# Substitutions in a minibinder against the damage-inducible protein DinB

The binder covered a surface of DinB, a damage-inducible protein from Actinomycetota, made up of a helical face, neighbouring loops and a stretch of strand. Aromatic and aliphatic side chains lay there alongside several acidic ones.

Target sequence: MCYTTRVTISIQHALRHLDWAEQKFFALLEAMPEQYLASHYGNPEWPVAVIAQHIVSGAGWYEFCLTGVFPEEPVVPTSSADFGTLRNDLAKRNAVLHAQADLEDELLTVSYEDDEFTVWRSILLSQAVQHSVEHRAQIACALEANGYQEIDLEELDAWAFARATGL

The starting design was a minibinder of 68 residues in three helices: MSPAFRRAVANMLVAQLKRRLEQARENGSGDNSENARRMIIFQFRFDMKMFGFSKEEIRETTDRVLSS

The two are predicted to dock like this:
């Protein structure tokens, strides 16, 4: 059997990008005039404030599936400062993802009370990135549709991340 | 959240649950389909919990959807 020491591509850069982009995005939301918190596109039950909370609850879902630790309920923002609270919550959740990315892939069994399902660690990590990207885009679109155009998603993409961090 | 806003969020999460369950039924069979169904239901309950719904509210809502 031929042994090789090839280094495979890790998801770590994608997770670093996720953390960096989320921190910048939520800082931009914190700077946003509060009149835009109720902005929505197509569904008034899902305003920007609710979607922002959902990004954090989603991160908690991936943390729970990966570690078994049940997270605290994130606030639904009612003021600019609440976006800062959510930003700090995301930092805690993202730190958990990085530790998980160093582990071998595994089909995890997630159990809670009488419920049980299985899911690959790699799928959870991939979805954690994708979920955040999708909802940040949803927020940006809702804000733009309501006249707030100060969030430029190109400033948050992987190219911007690579330039900012010397990759 | 206000009571009216809480109800609206619950309705949206229920609609999402129903769509995902229907998609899972159409796309799969056997053990993978049942596993997907369990994950979808659990994620719904988790999302309800994250919006502050009580354990009893979540159980009652879940039962209503699954029996329909």
């Amino acid at each position: 059997m031929c042994y090789t020491t090839r280094v495979t591509i890790s998801i770590q850069h994608a997770l670093r990008h996720l953390d960096w982009a989320e921190q910048k995005f939520f800082a931009l939301l914190e700077a946003m005039p509060e009149q835009y918190l109720a902005s929505h596109y197509g569904n008034p039950e899902w305003p920007v404030a609710v979607i922002a909370q959902h990004i954090v609850s989603g991160a908690g879902w991936y943390e729970f599936c990966l570690t078994g630790v049940f997270p605290e309920e994130p606030v639904v923002p009612t003021s600019s400062a609440d976006f800062g609270t959510l930003r700090n919550d995301l930092a805690k959740r993202n730190a958990v993802l990085h530790a998980q990315a160093d582990l071998e892939d595994e089909l995890l069994t997630v159990s809670y009370e009488d419920d049980e399902f299985t899911v690959w660690r790699s799928i959870l990590l991939s979805q954690a990135v994708q979920h955040s990207v999708e909802h940040r885009a949803q927020i940006a679109c809702a804000l733009e549709a309501n006249g707030y155009q100060e969030i430029d998603l190109e400033e948050l993409d992987a190219w911007a991340f690579a330039r900012a961090t010397g990759l | 959240m206000s009571p009216a806003f809480r109800r609206a969020v619950a309705n949206m999460l229920v609609a999402q649950l129903k769509r995902r369950l229907e998609q899972a039924r159409e796309n799969g069979s056997g053990d993978n389909s049942e596993n997907a169904r369990r994950m979808i239901i659990f994620q719904f309950r988790f999302d309800m919990k994250m919006f502050g719904f009580s354990k009893e509210e979540i159980r009652e809502t879940t039962d209503r959807v699954l029996s329909s």

Helix 2 of the binder ran across target W61, F64, F70, Y112 and F117, with the acidic D115 and E116 alongside. Helix 1 met target E45, W46 and V50. All structures and all gains, losses and neutral effects described here were computed, not measured. Each mutant was made from, and compared with, the best design up to that point, called the working design. Substitutions always refer to the binder.

## Helix 2 and the aromatic patch

The mutant carrying R45Y and F46N was predicted to bind far worse. Binder R45 had formed a salt bridge with target D115, and F46 had rested against target G60, W61, F70 and P71. The mutant could not be placed reliably on the target, so its contacts were unknown. Removing both a charge pair and a large nonpolar ring plausibly explained the loss, and the starting design was kept.

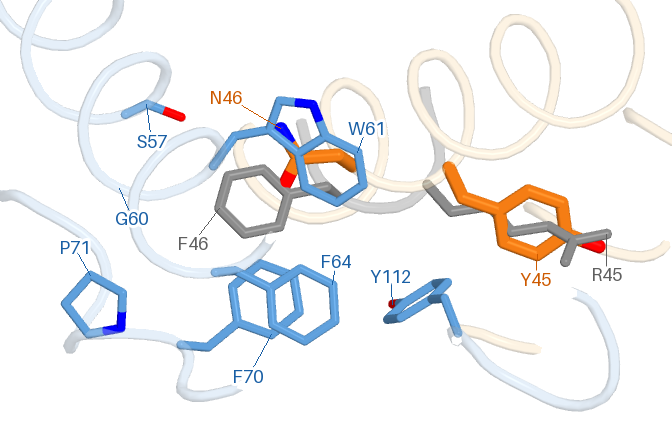
Binder substitutions F46N and R45Y near target W61, F70, P71 and Y112, with old side chains in gray, new ones in orange and target residues in blue. Dashes in these pictures mark polar contacts in a single prediction; a bond that most other predictions lack is treated as absent in the text.

A8G together with R45K was predicted to improve binding. Lysine retained the salt bridge to target D115 and also packed against that residue. In helix 1, glycine largely gave up the contact alanine had made with target E45. Elsewhere, the backbone of binder G52 gained a hydrogen bond to target E73, while binder M39 left W61. Neither substitution could be credited alone, and both entered the working design.

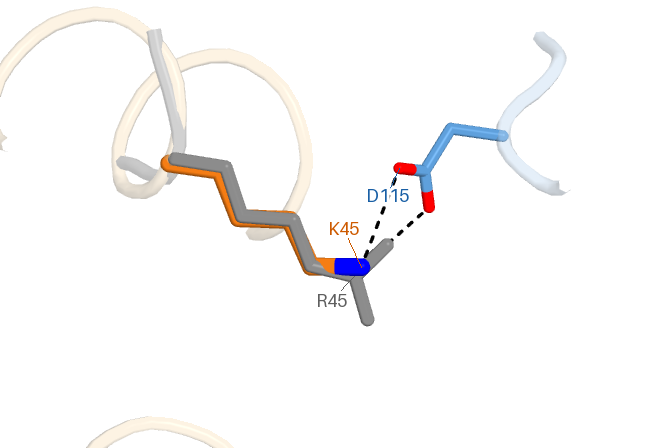
R45K beside target D115.

V9I with F46V was expected to hurt severely. Binder position 9 only grazed target E45 with either side chain. Valine at 46, however, reached just W61 of the target, losing G60, F70 and P71, and the start of helix 1 lost contacts with target P47, V50 and V76. Valine, though nonpolar, was probably too short to replace the ring. The mutant was discarded.

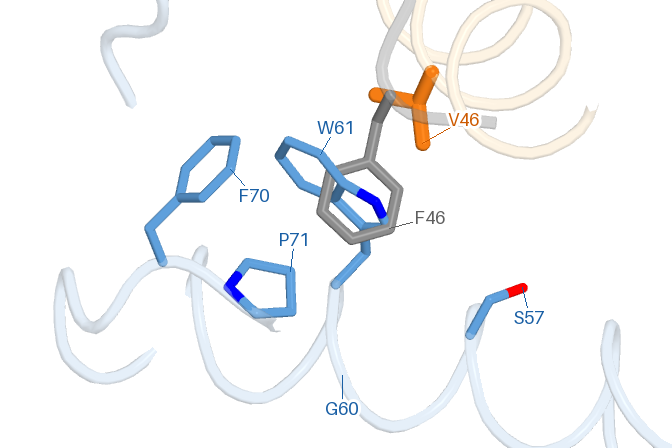
F46V with target G60, W61, F70 and P71.

The N35V and K49F mutant was much less likely to bind, by the model, and was dropped. Binder N35 had packed against target F117 and T118 and hydrogen-bonded to T118, including its backbone, while K49 had lain against target F70. No trustworthy arrangement of the new complex emerged. A valine side chain cannot form hydrogen bonds, and phenylalanine might have crowded F70, but the two effects could not be separated.

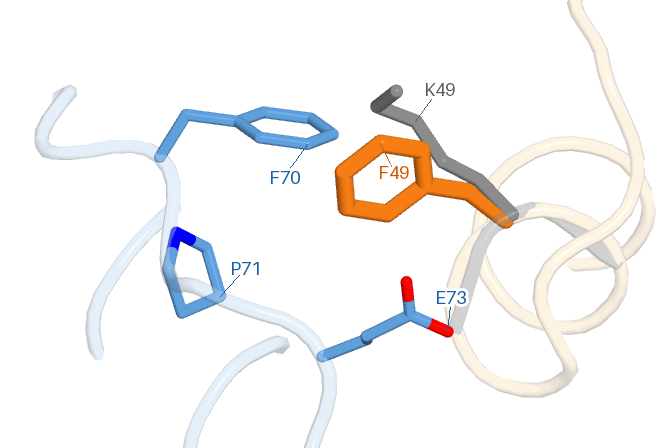
K49F near target F70, P71 and E73, with the mutant laid onto the earlier design's pose.

With F42I and Q43H, the design was predicted to bind better. Isoleucine kept the phenylalanine's contacts with target W61, Y112, D115 and F117, gave up F64 and S111, and added E116. Histidine lay against target W61, as glutamine had. Binder R38 gained a salt bridge to D115 and K45 came to rest on Y112, although the salt bridges from K45 to D115 and from K55 to target E113 disappeared. A more compact residue at 42 may have let its neighbours settle differently. Both substitutions were carried forward.

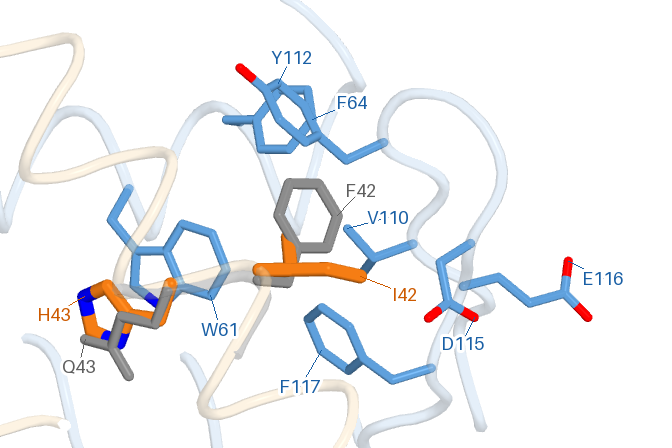
F42I and Q43H among target W61, F64, Y112, D115 and F117.

Combining V9M and F46Q was predicted to impair binding greatly. Binder F46 had by now spanned target G60, W61, F64, F70 and P71. Glutamine retained only W61 and added a hydrogen bond to target Y112. Methionine at 9 lost the valine's packing on target V50, and the binder shifted position, separating its M12 from target W46. A new polar contact apparently could not make up for the lost nonpolar ones, and the working design stood.

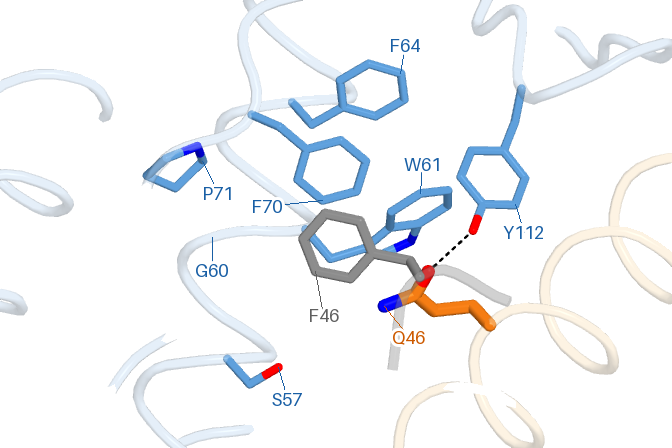
F46Q with target W61, F64, F70, P71 and Y112.

## The flanking loops and the acidic strand

G8H paired with G52Y was predicted to bind much worse. Histidine packed against target E45 and hydrogen-bonded to target N43, whereas tyrosine, in the loop after helix 2, hardly met target E73. Meanwhile binder R38 lost its salt bridge to D115, M1 left target V76, and F46 exchanged target G60 for Y112. The added bulk may have disturbed how the binder sat, although the contacts did not identify which substitution was responsible. Neither was kept.

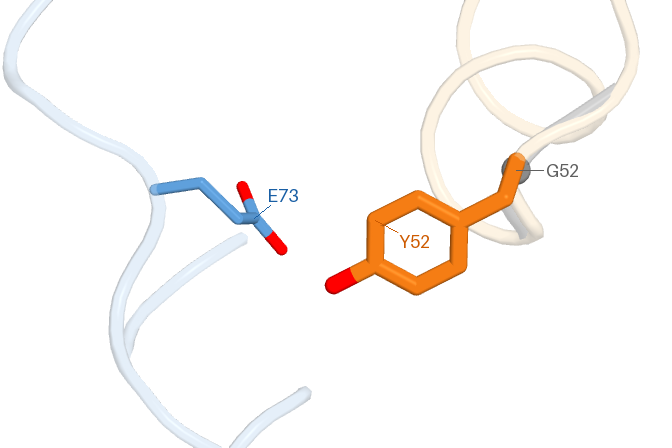
G52Y near target E73, with the old binder laid onto the new pose.

M1F with R38G left predicted binding about the same. Phenylalanine lay on target V76 as methionine had. Glycine gave up the arginine's salt bridge with target D115 and its hydrogen bond to the E116 backbone. Binder K45 regained a salt bridge to D115 and I41 packed against it, which may have compensated. The working design was unchanged.

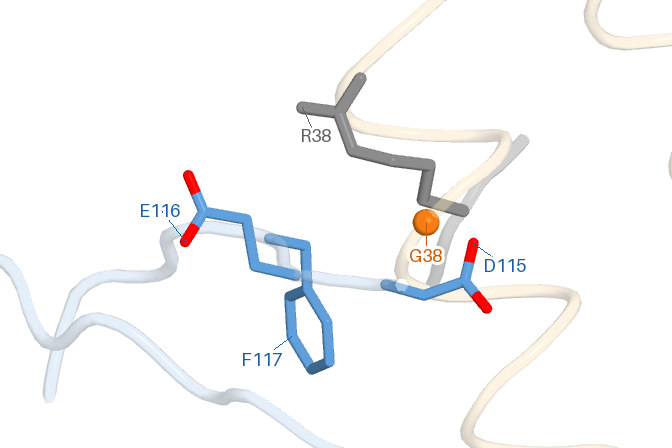
R38G beside target D115, E116 and F117.

I42V and K55R together were expected to make little difference and were not adopted. Valine held all of the isoleucine's target partners except E116, suggesting that a small branched side chain sufficed here. Arginine at 55, in helix 3, formed a salt bridge with target E113, which lysine had only approached. The salt bridge to target D115 again passed from binder R38 to K45.

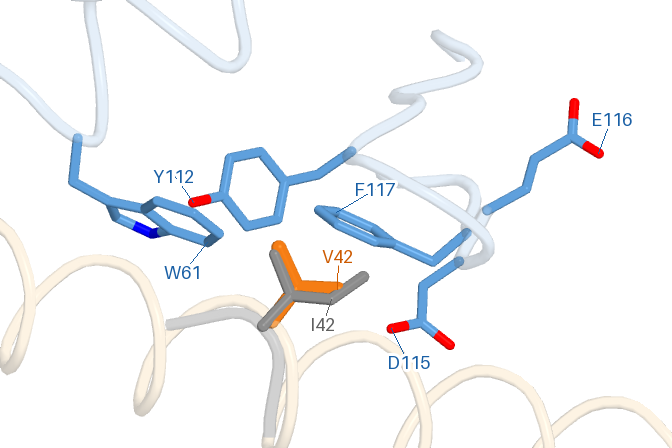
I42V among target W61, Y112, D115, E116 and F117.

The R38K and H43Q mutant was about as likely to bind, by the model, as the working design, which was retained. Lysine preserved the positive charge and the salt bridge with target D115, and packed against E116 instead of bonding to its backbone. Glutamine rested on target W61 just as histidine had. This tolerated reversal hinted that F42I had contributed more than Q43H to their joint gain.

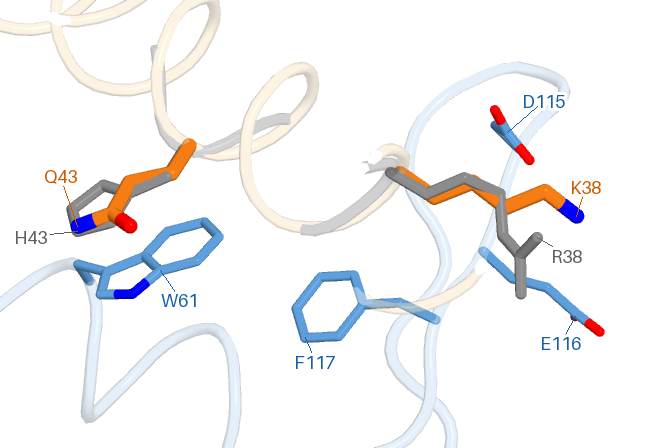
R38K and H43Q with target W61, D115, E116 and F117.

## Helix 1 and the target's W46 and V50

V9I with H43Q had no appreciable predicted effect and was set aside. Isoleucine and glutamine kept the existing contacts with target V50 and W61, respectively, although binder M1 lost V76. Because V9I was tolerated here, F46V became the likelier cause of the earlier large loss, with the caveat that the background had since changed.

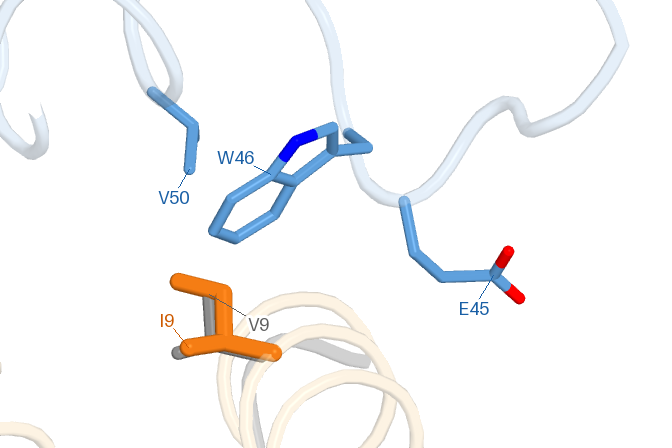
V9I near target E45, W46 and V50.

F5I combined with M12V was expected to help. Binder F5 had packed on target V50 and V76, whereas isoleucine only brushed V50. Valine at 12 kept the methionine's contact with target W46 and added E45. Smaller side chains might have allowed helix 1 to fit more comfortably, but this mixed exchange of contacts did not clearly explain the gain. The pair became part of the working design.

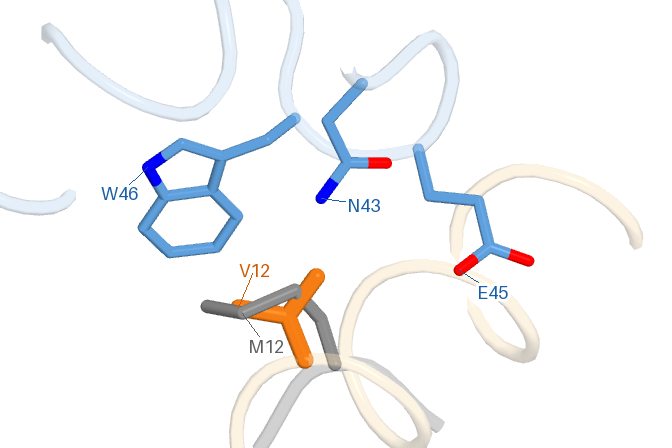
M12V beside target N43, E45 and W46.

## The loop at E73 and the flanks of helix 2

Predicted binding was essentially unchanged by D47N and G52S. Binder position 47 remained at the fringe of target H54 with or without its negative charge. Serine at 52 formed a hydrogen bond with target E73, which glycine had scarcely touched. Such a bond at the edge of an interface competes with water and may yield little. The pair was not retained.

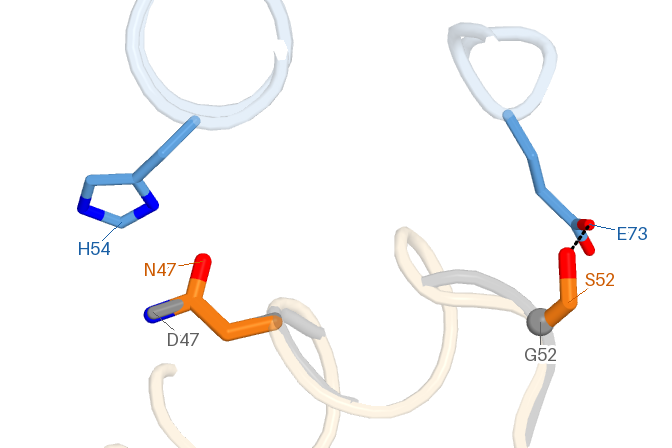
G52S and D47N near target E73 and H54.

G52S with S67A was likewise expected to be neutral and was not kept. The hydrogen bond to target E73 reappeared, while binder position 67, near the end of helix 3, had no lasting contact with the target as either serine or alanine.

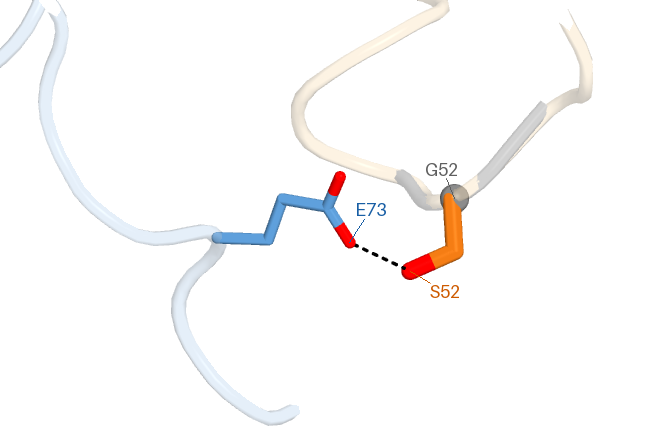
G52S and target E73.

Pairing G52S with R59K neither improved nor impaired predicted binding. Serine again bonded to target E73. The exchange in helix 3 conserved a positive charge at a position that did not engage the target, and the working design remained in place.

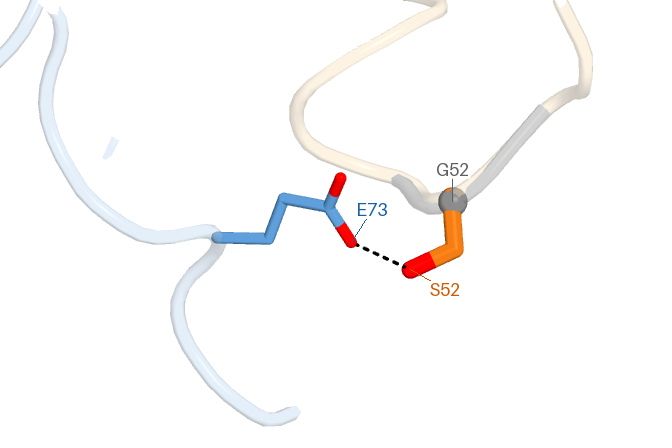
G52S beside target E73.

The L17F and G52S mutant was predicted to bind about equally well and was passed over. Binder position 17, in helix 1, stayed clear of the target despite its new ring. The recurring bond between serine and target E73 thus appeared to offer no net benefit.

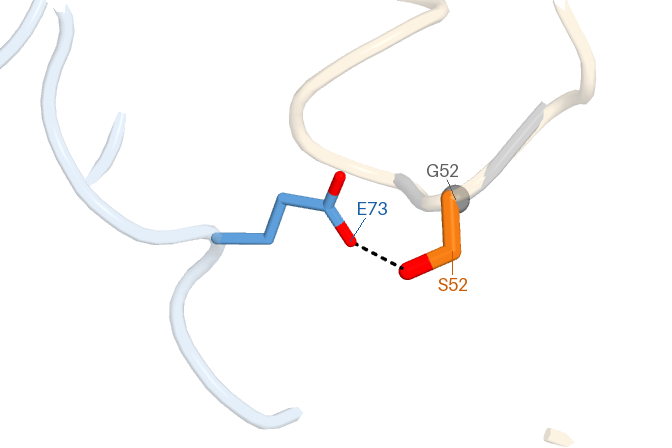
G52S near target E73.

R38S with G52S also made little difference to modelled binding and was not carried forward. Serine at 38 replaced the salt bridge to target D115 with a hydrogen bond and preserved the bond to the E116 backbone. Serine at 52 bonded to target E73, while binder M50 lost target P71. A positive charge at 38 again seemed dispensable.

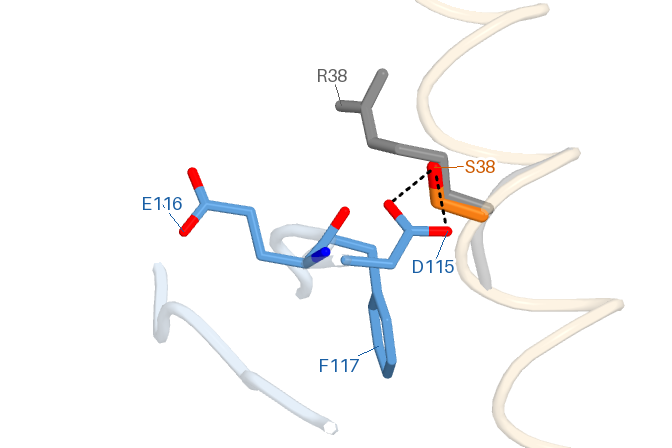
R38S with target D115, E116 and F117.

R38N together with H43F was predicted to bind worse. Asparagine kept the hydrogen bond to the target's E116 backbone but lost D115. Phenylalanine still packed on target W61, but could not form the hydrogen bond that histidine made to it in this working design. Since position 38 had tolerated glycine, lysine and serine, the larger, nonpolar ring at 43 was the likelier cause, although neither substitution was tested alone. The mutant was rejected.

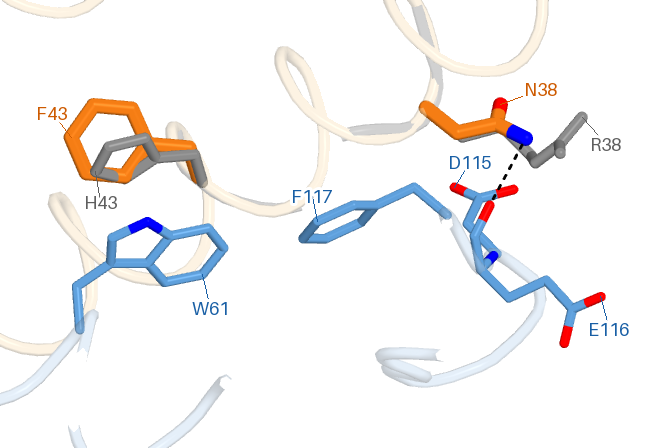
R38N and H43F with target W61, D115, E116 and F117.

## The interface as a whole

The best design carried F5I, A8G, M12V, F42I, Q43H and R45K. It was predicted to bind far better than the starting design, and its interface was modelled with confidence.

Final sequence: MSPAIRRGVANVLVAQLKRRLEQARENGSGDNSENARRMIIIHFKFDMKMFGFSKEEIRETTDRVLSS

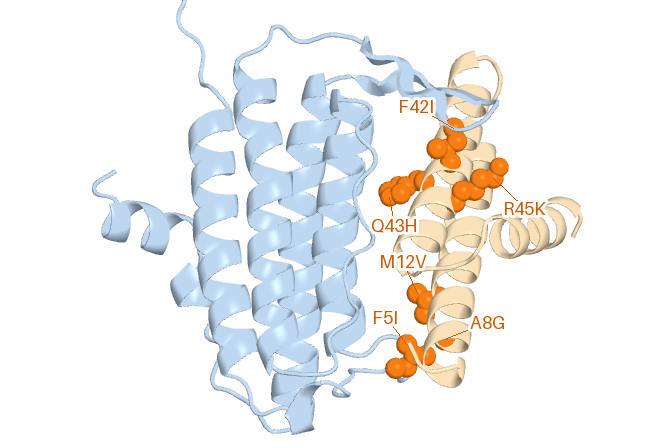
The final complex, with the target in pale blue, the binder in pale orange and side chains that differ from the start as orange spheres.

The predictions favored a nonpolar centre built around binder F46, whose ring covered target G60, W61, F64, F70 and P71. Every mutant that replaced it, whether with asparagine, valine or glutamine, was predicted to bind far worse, though each had a second substitution. Beside it, they favored a compact branched residue at 42, against target Y112 and F117, and histidine or glutamine at 43, against W61. Binder M39, M50 and F51 extended the nonpolar surface but were never varied.

Around this centre, the favored design kept N35 hydrogen-bonded to target T118, K45 against Y112 and paired with E113, and K49 against F70 and paired with E73. On helix 1, the predictions favored modest aliphatic side chains at 5, 9 and 12, facing target V50 and W46, and glycine at 8. Position 38 was permissive, and extra polar contacts from 52 or 55 brought no evident gain. Besides the loss of F46, the changes to avoid, each judged only within a pair, were valine at 35, methionine at 9, and bulky rings at 8, 43, 45, 49 and 52.